The target is an HTH-like domain-containing protein from Pseudomonadota.

Target sequence: MAITTTLASIGEALEKSPRNGYVAELHLQVIKHHNALQNVTGKEFCEGLGIGTSFGTEFAKMKKIAPRLIQAGLDVDKL

Starting antibody Fv, numbered sequentially along each chain: VH: QVQLVQSGAELKKPGSSVKVSCKASGYLFLVQAVNWVKQAPGQGLEWIGRIRIATENIHYNQDFKDKATLTVDKSTNTAYMELSSLRSEDTAVYYCARLRDRSLQDWGQGTLVTVSS VL: DIQMTQSPSTLSASVGDRVTITCKASENIDYTLSWYQQKPGKAPKLLIYGASNLQTGVPSRFSGSGSGTDFTLTISSLQPDDFATYYCGQYDYFRWTFGQGTKVEVK

Folding the sequences together gives this model.
């Protein structure tokens, strides 16, 4: 429930992405929004966003790496 | 299984307007994009535009930007399409459909709009 | 805009026939093509997404193939329920374009 705006914004970014950049955009969006997505399962993410549940693995991977990228200096507001 | 329920058939005179509704239940409808599609009698499918209810972001087919207006009511999970300045070529069945996995997975039952003098 | 061209426009077939419908895109759309079935008086129904992925509840006699610009929908053994009009559709940057449709009718 609290994540409705976050998922909607991710949906906008995915629809805006080039077709050959779709998965890359998904990765960037999960990293960008990792704080809001911390308590969201891969299944909930995929079902809410309206994407294939096989992307749950990509979701989990990007959530795992995001903290180290940010600690290393990644500015999520520029994504 | 998601159900999209559209408003009923409309009989309209040239020059008038009509507002078609598309209602679904649940959290997923708010997050996901709703697309509108026209099908004139005996014809194929023509995309009108889409709206994302939660963000209210809209994109139109250029051919419909002066004909169709997409709006939402977030409190009732309802998307609307208004057609203005109706003419006989606007006679068609109008569908709403939900985007999922870059495909239109769930479709409303359609709303027949008939424009006759 | 990307143009989608289906062939044939009309196809006459008998129960049991193998039916093949093609869809050509005016430019490379990778695998982002979907197939829809529509019966008279009914809304379209998604059959195939991502060029080859069968939607839940769709019989396995339906299959999709292709990538880039050339796509095919195949019905391996036509059933009475399969007489309908079929559309391909593609999605790019918020926009949809559809093929003109292929009507599969009784021979």
């Amino acid at each position: 429930m609290a994540i409705t705006t976050t998922l909607a914004s991710i949906g906008e970014a995915l629809e805006k992405s080039p077709r050959n950049g779709y998965v890359a955009e998904l990765h960037l969006q999960v990293i960008k929004h990792h704080n809001a997505l911390q308590n969201v399962t891969g299944k909930e993410f995929c079902e809410g966003l309206g994407i294939g549940t096989s992307f749950g693995t990509e979701f989990a991977k990007m959530k795992k790496i995001a903290p180290r990228l940010i600690q290393a200096g990644l500015d999520v507001d520029k994504l | 299984q998601v159900q999209l329920v559209q408003s009923g058939a409309e009989l309209k005179k040239p020059g008038s307007s009509v507002k078609v509704s598309c209602k679904a239940s649940g959290y997923l409808f708010l997050v996901q994009a709703v697309n509108w599609v026209k099908q004139a009698p005996g014809q194929g499918l023509e995309w009108i535009g889409r709206i994302r209810i939660a963000t209210e972001n809209i994109h139109y087919n250029q051919d419909f930007k002066d004909k169709a207006t997409l709006t939402v009511d977030k409190s009732t999970n309802t998307a609307y399409m208004e057609l203005s300045s109706l003419r006989s070529e606007d006679t068609a069945v109008y569908y709403c459909a939900r985007l999922r996995d870059r495909s239109l997975q769930d479709w409303g039952q359609g709303t027949l709009v008939t424009v006759s003098s | 805009d990307i143009q989608m061209t289906q062939s044939p426009s009309t196809l006459s077939a008998s129960v049991g026939d193998r039916v093949t419908i093609t869809c050509k895109a005016s430019e490379n759309i990778d695998y982002t093509l979907s197939w829809y079935q529509q019966k008279p008086g009914k809304a379209p129904k998604l059959l195939i997404y991502g060029a080859s992925n069968l939607q839940t509840g769709v019989p396995s006699r339906f299959s999709g193939s292709g990538s880039g610009t050339d796509f095919t929908l195949t019905i391996s053994s036509l059933q009475p329920d399969d007489f309908a009009t079929y559309y391909c559709g593609q999605y790019d940057y918020f926009r949809w374009t559809f093929g003109q449709g292929t009507k599969v009718e009784v021979k």

All structures and binding effects described here come from computation, not experiment.

The heavy Q32Y edit, in CDR-H1, makes computed binding go down sharply. In the parent, here the starting design, the glutamine hydrogen bonds to the backbone of target E47 and G48, near the end of a helix. The variant has no reliable pose, so its contacts are unknown. A rigid aromatic ring probably cannot reproduce the bonds of a slim, flexible amide.

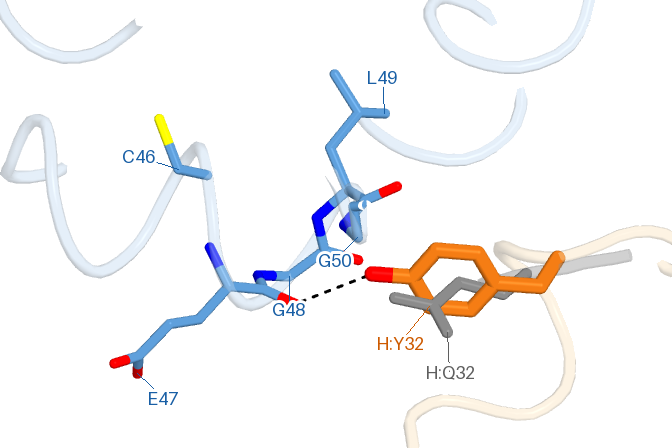
Heavy Q32Y beside target residues C46 to G50, with the old side chain in gray, the new one in orange and the target's residues in blue. Here and below, any dashes link polar atoms that lie close in one sampled model; the discussion ignores those that don't recur across predictions.

With heavy R52K, in CDR-H2, the variant is expected to be a much weaker binder. The arginine lies along a target helix against A8, G11 and E12, hydrogen bonds to the G11 backbone and forms salt bridges with E12 and E15. The lysine variant cannot be placed with confidence. Charge alone seems insufficient, perhaps because only the broad guanidinium group can reach so many partners at once.

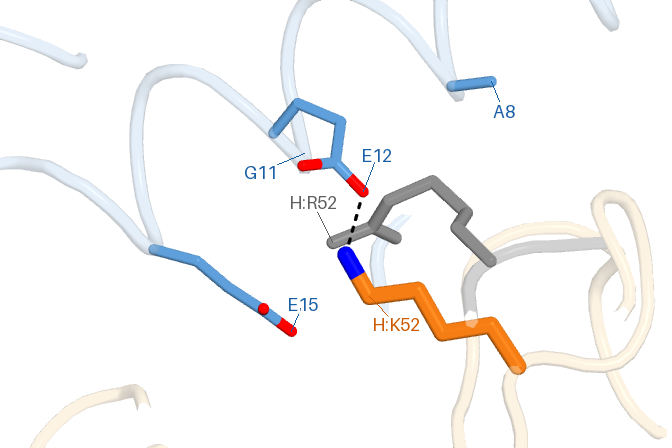
Heavy R52K with target A8, G11, E12 and E15.

Light D92E, in CDR-L3, is computed to be favorable. The aspartate already rests against R19, in a target loop, and forms a salt bridge with it. Glutamate keeps both contacts and adds a hydrogen bond to the R19 backbone, plausibly thanks to its extra methylene. This variant becomes the parent.

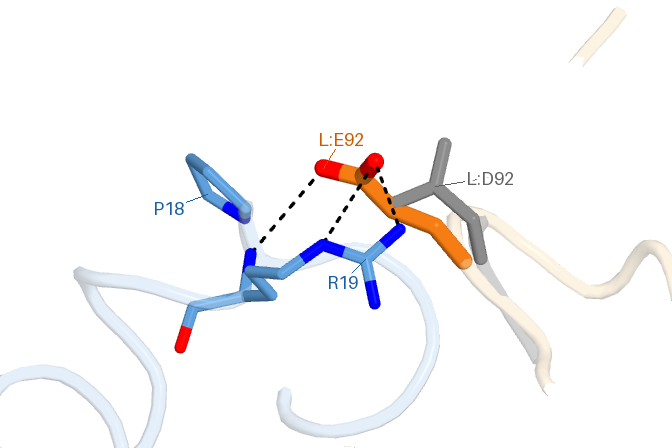
Light D92E with target P18 and R19.

Computed binding falls steeply with heavy R102V, in CDR-H3. The parent's arginine packs against target Y22, whereas the variant yields no dependable pose. A short, branched side chain may be unable to reach that ring, though one lost contact does not clearly account for so large an effect.

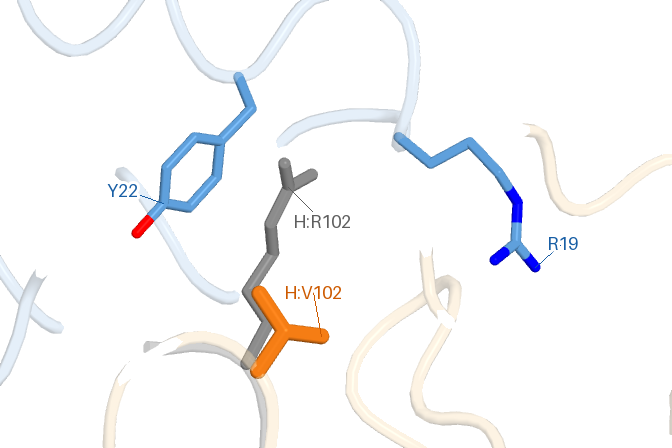
Heavy R102V, laid onto the parent's pose, with target R19 and Y22.

Combining heavy N57V, heavy R100K and light T32V leaves computed binding about the same. Heavy V57 still touches target E12 and light V32 touches target R19, but neither can make its predecessor's side-chain hydrogen bond. Heavy K100 stays against target G50 and loses the arginine's bond to the E47 backbone. Elsewhere, heavy T55 loses its bond to target E12, while the backbone of light N28 gains one to target R19. The lost bonds appear dispensable as a set, although the individual effects could offset each other. The parent is retained.

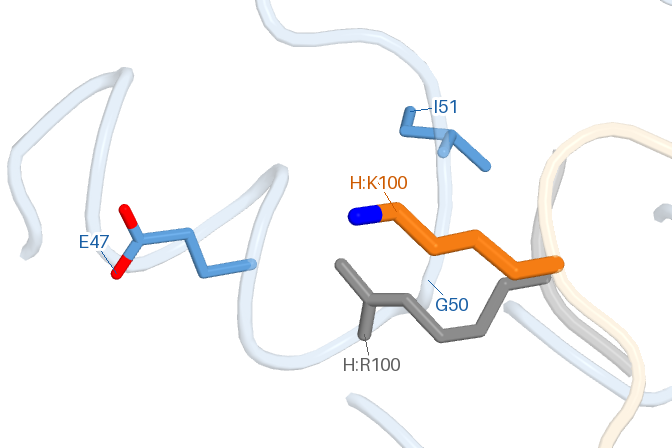
Heavy R100K with target E47, G50 and I51.

Heavy Q32G is computed to be unfavorable. Removing the side chain eliminates the hydrogen bonds to the backbone of target E47 and G48, and glycine makes no lasting contact of its own. Heavy R50 also loses its salt bridge with target E12, and heavy R52 its contacts with target A8 and the G11 backbone. Together with the tyrosine result, this suggests that the glutamine helps seat the heavy chain.

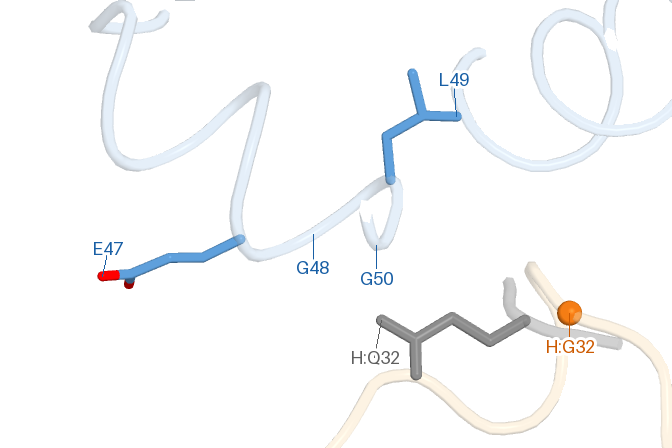
Heavy Q32G with target E47, G48, L49 and G50.

The variant carrying light Q90H, in CDR-L3, is expected to be a weaker binder. Glutamine hydrogen bonds to target R19, which histidine only grazes. The surrounding light-chain contacts with R19 rearrange: I29 loses its packing and T32 its hydrogen bond, while N28 gains a backbone bond and D30 a salt bridge. Heavy T55 also loses its bond to target E12. Histidine seems to replace the glutamine's bond with too little direct contact.

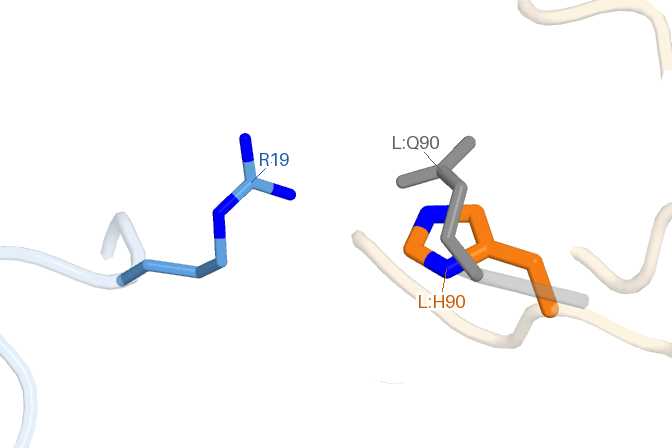
Light Q90H with target R19.

Heavy L28N, in CDR-H1, makes computed binding go up substantially. Leucine and asparagine both sit against target G48. Nearby, heavy V31 gains contact with target L49, while heavy T55 loses its hydrogen bond to target E12. A smaller, polar residue may let the loop settle closer to the helix end, but these modest changes do not fully explain the size of the gain. The edit is carried forward into a new parent.

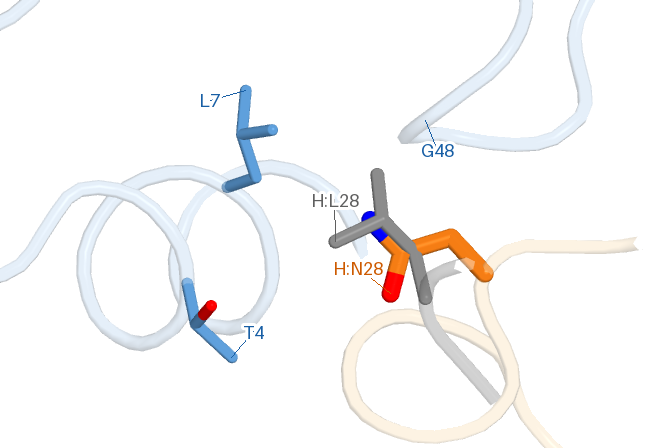
Heavy L28N with target T4, L7 and G48.

Together, heavy R50F, heavy R52M and light F94N are computed to be strongly unfavorable. In the parent, both arginines form salt bridges with target E12 and E15, and light F94 lies against target E15 and K16. No trustworthy pose emerges for the variant. Leaving two glutamates without their positive partners is a likely cause, though the three edits cannot be separated.

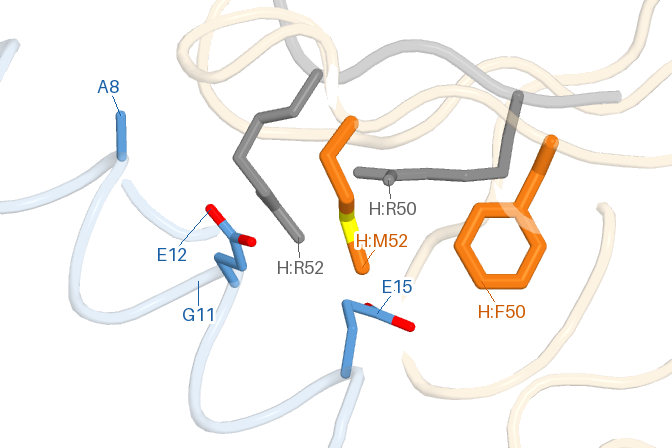
Heavy R52M and R50F with target A8, G11, E12 and E15.

For heavy R50H alone, computed binding drops sharply. The shorter, mostly neutral histidine gives up both salt bridges, to target E12 and E15, and scarcely reaches E15. Heavy R52, R100 and R102 also lose hydrogen bonds to the target backbone at G11, I51 and R19, respectively. New contacts from heavy A54 to target T4 and from heavy H59 to target E12 do not compensate. The acidic helix face appears to need a long, positive side chain here.

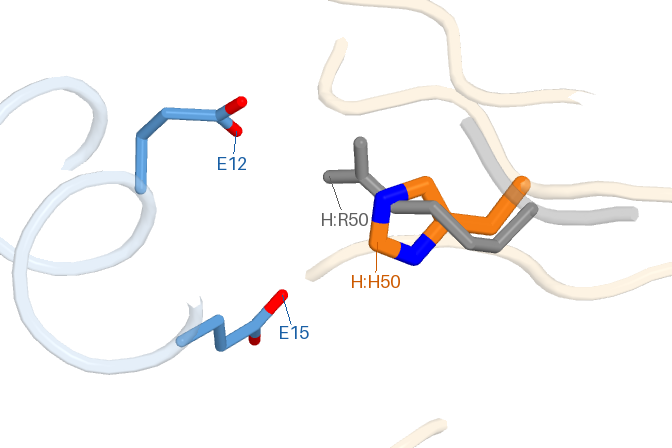
Heavy R50H with target E12 and E15.

Heavy A54L, in CDR-H2, gives what is expected to be a weaker binder. Alanine only brushes target T4 and A8, whereas leucine packs against both. However, heavy R50 loses its salt bridge with target E12, and heavy R52 loses its contacts with target A8 and the G11 backbone, although it gains packing against E15. The added bulk probably shifts the loop, trading valuable arginine interactions for a little nonpolar contact.

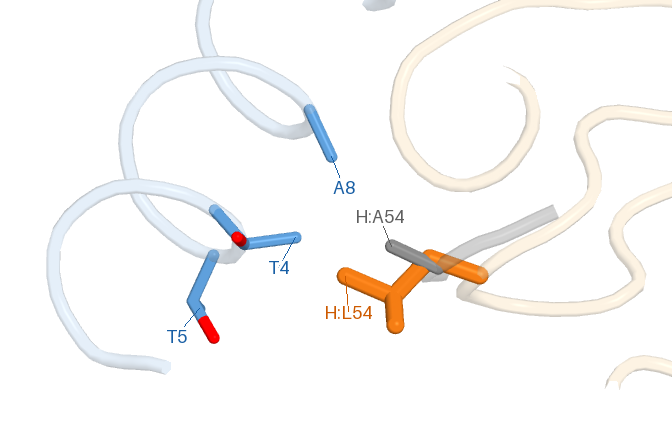
Heavy A54L with target T4, T5 and A8.

Computed binding goes up when heavy R100Y, light Y91F and light Y93Q are made together. Heavy Y100 keeps the arginine's hydrogen bond to the target I51 backbone and extends its packing from G50 to I51 and G52, a glycine-rich loop well suited to a flat ring. Light F91 stays against target E15 but lacks the tyrosine's backbone-mediated bond to R19. Light Q93 exchanges packing on target K16 for a hydrogen bond to its backbone and contact with S17 and P18. In addition, heavy Q32 packs against target G48, and light F94 forms a backbone-to-backbone bond with target E15. No single edit can be credited, and all three pass into the new parent.

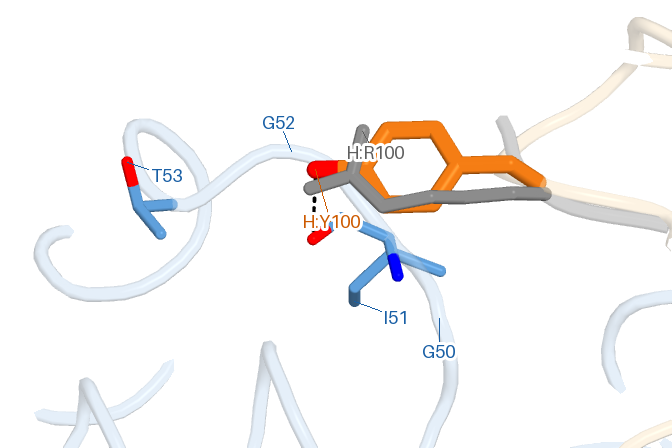
Heavy R100Y with target G50, I51, G52 and T53.

Light D30T, in CDR-L1, is computed to be roughly neutral. Aspartate rests against target R19, while threonine makes only glancing contact with R19 and N20. Light T32 and Q90 lose their hydrogen bonds to R19, but light E27 gains a salt bridge and light N28 a backbone bond with it. The flexible arginine seems to find alternative partners, and the parent stays as it is.

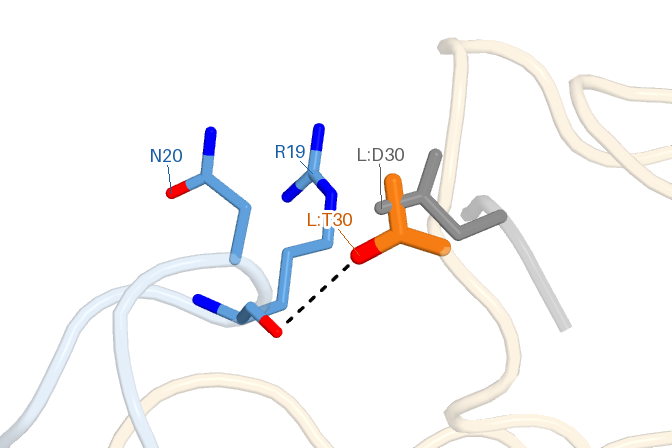
Light D30T with target R19 and N20.

The light Q90W variant is expected to bind about as well as the parent. Tryptophan replaces the glutamine's hydrogen bond to target R19 with packing against it. Light I29 and T32 lose contacts with R19, while light E27 and N28 gain a salt bridge and a backbone bond, respectively. Unlike histidine, the larger ring stays in firm contact with the arginine, which may offset the missing bond. The edit is not adopted.

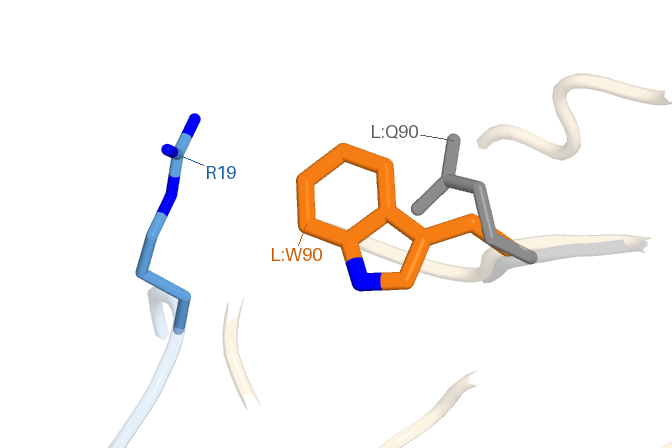
Light Q90W with target R19.

The combination of heavy A33M, heavy T55V and light F91L is computed to be highly unfavorable. Heavy M33, like alanine, hardly touches target E15, and heavy V55, like threonine, lies against target A8. Light L91 gives up the ring's packing on target E15, while its backbone bonds to target R19. Heavy H59 gains a bond to target E12, but CDR-H1 loosens: heavy N28 leaves target G48, and heavy V31 leaves target L7 and L49. These losses may underlie the decline, which cannot be assigned to one edit.

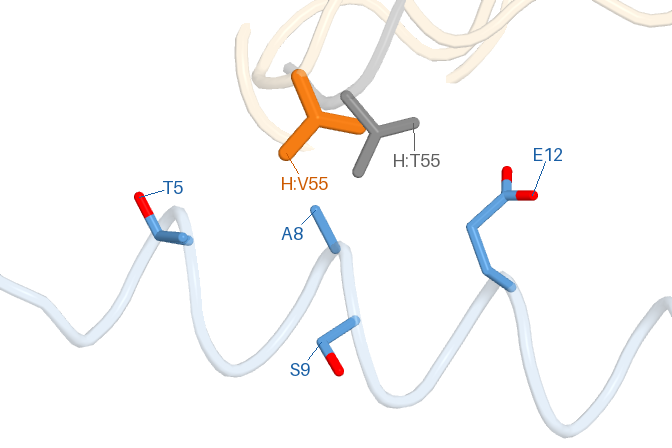
Heavy T55V with target T5, A8, S9 and E12.

With heavy R102S, computed binding goes down. Serine keeps no stable contact with the target, so the arginine's packing on target Y22 disappears. Heavy Y100 also loses contact with target G52, and light D30 with target R19. As with valine, a short side chain seems unable to span the gap to Y22.

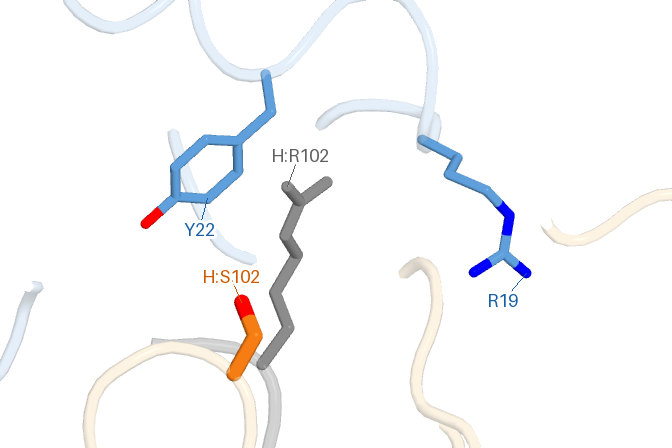
Heavy R102S with target R19 and Y22.

The best design overall carries heavy L28N and R100Y with light Y91F, D92E and Y93Q. It has a confidently modelled interface and is expected to be a much stronger binder than the starting design.

Final sequence: VH: QVQLVQSGAELKKPGSSVKVSCKASGYNFLVQAVNWVKQAPGQGLEWIGRIRIATENIHYNQDFKDKATLTVDKSTNTAYMELSSLRSEDTAVYYCARLYDRSLQDWGQGTLVTVSS VL: DIQMTQSPSTLSASVGDRVTITCKASENIDYTLSWYQQKPGKAPKLLIYGASNLQTGVPSRFSGSGSGTDFTLTISSLQPDDFATYYCGQFEQFRWTFGQGTKVEVK

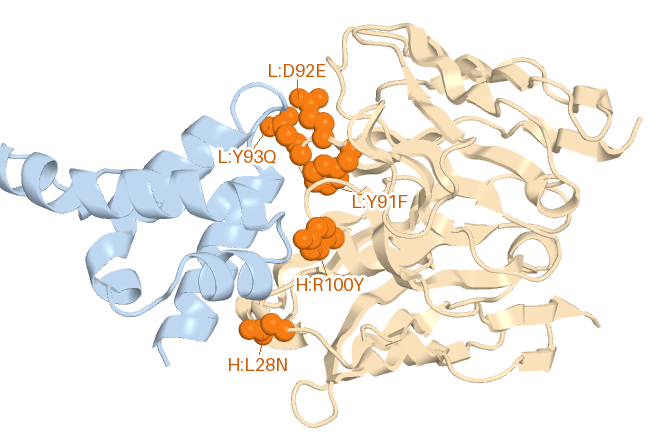
The whole final complex, with the target in pale blue, the binder in pale orange and the side chains that differ from the start as orange spheres.

The predictions favor a binder that meets target E12 and E15 with arginines at heavy 50 and 52. At the helix end around target E47 and G48, they favor glutamine at heavy 32 for backbone hydrogen bonds and asparagine over leucine at heavy 28. Heavy 102 does best with a long side chain, arginine among those tried, reaching target Y22. Target R19 is well served by glutamate at light 92, with more latitude at light 30 and room for glutamine or tryptophan at light 90. Tyrosine at heavy 100 over target G50 to G52, phenylalanine at light 91 against target E15 and glutamine at light 93 along target K16 to P18 are favored as a group.

The changes to avoid, on these predictions, are replacing heavy R50 or R52, even with lysine at 52, shortening heavy R102, putting tyrosine or glycine at heavy 32, and placing histidine at light 90. Added bulk at heavy 54 is also disfavored, apparently because it disturbs the arginine pair.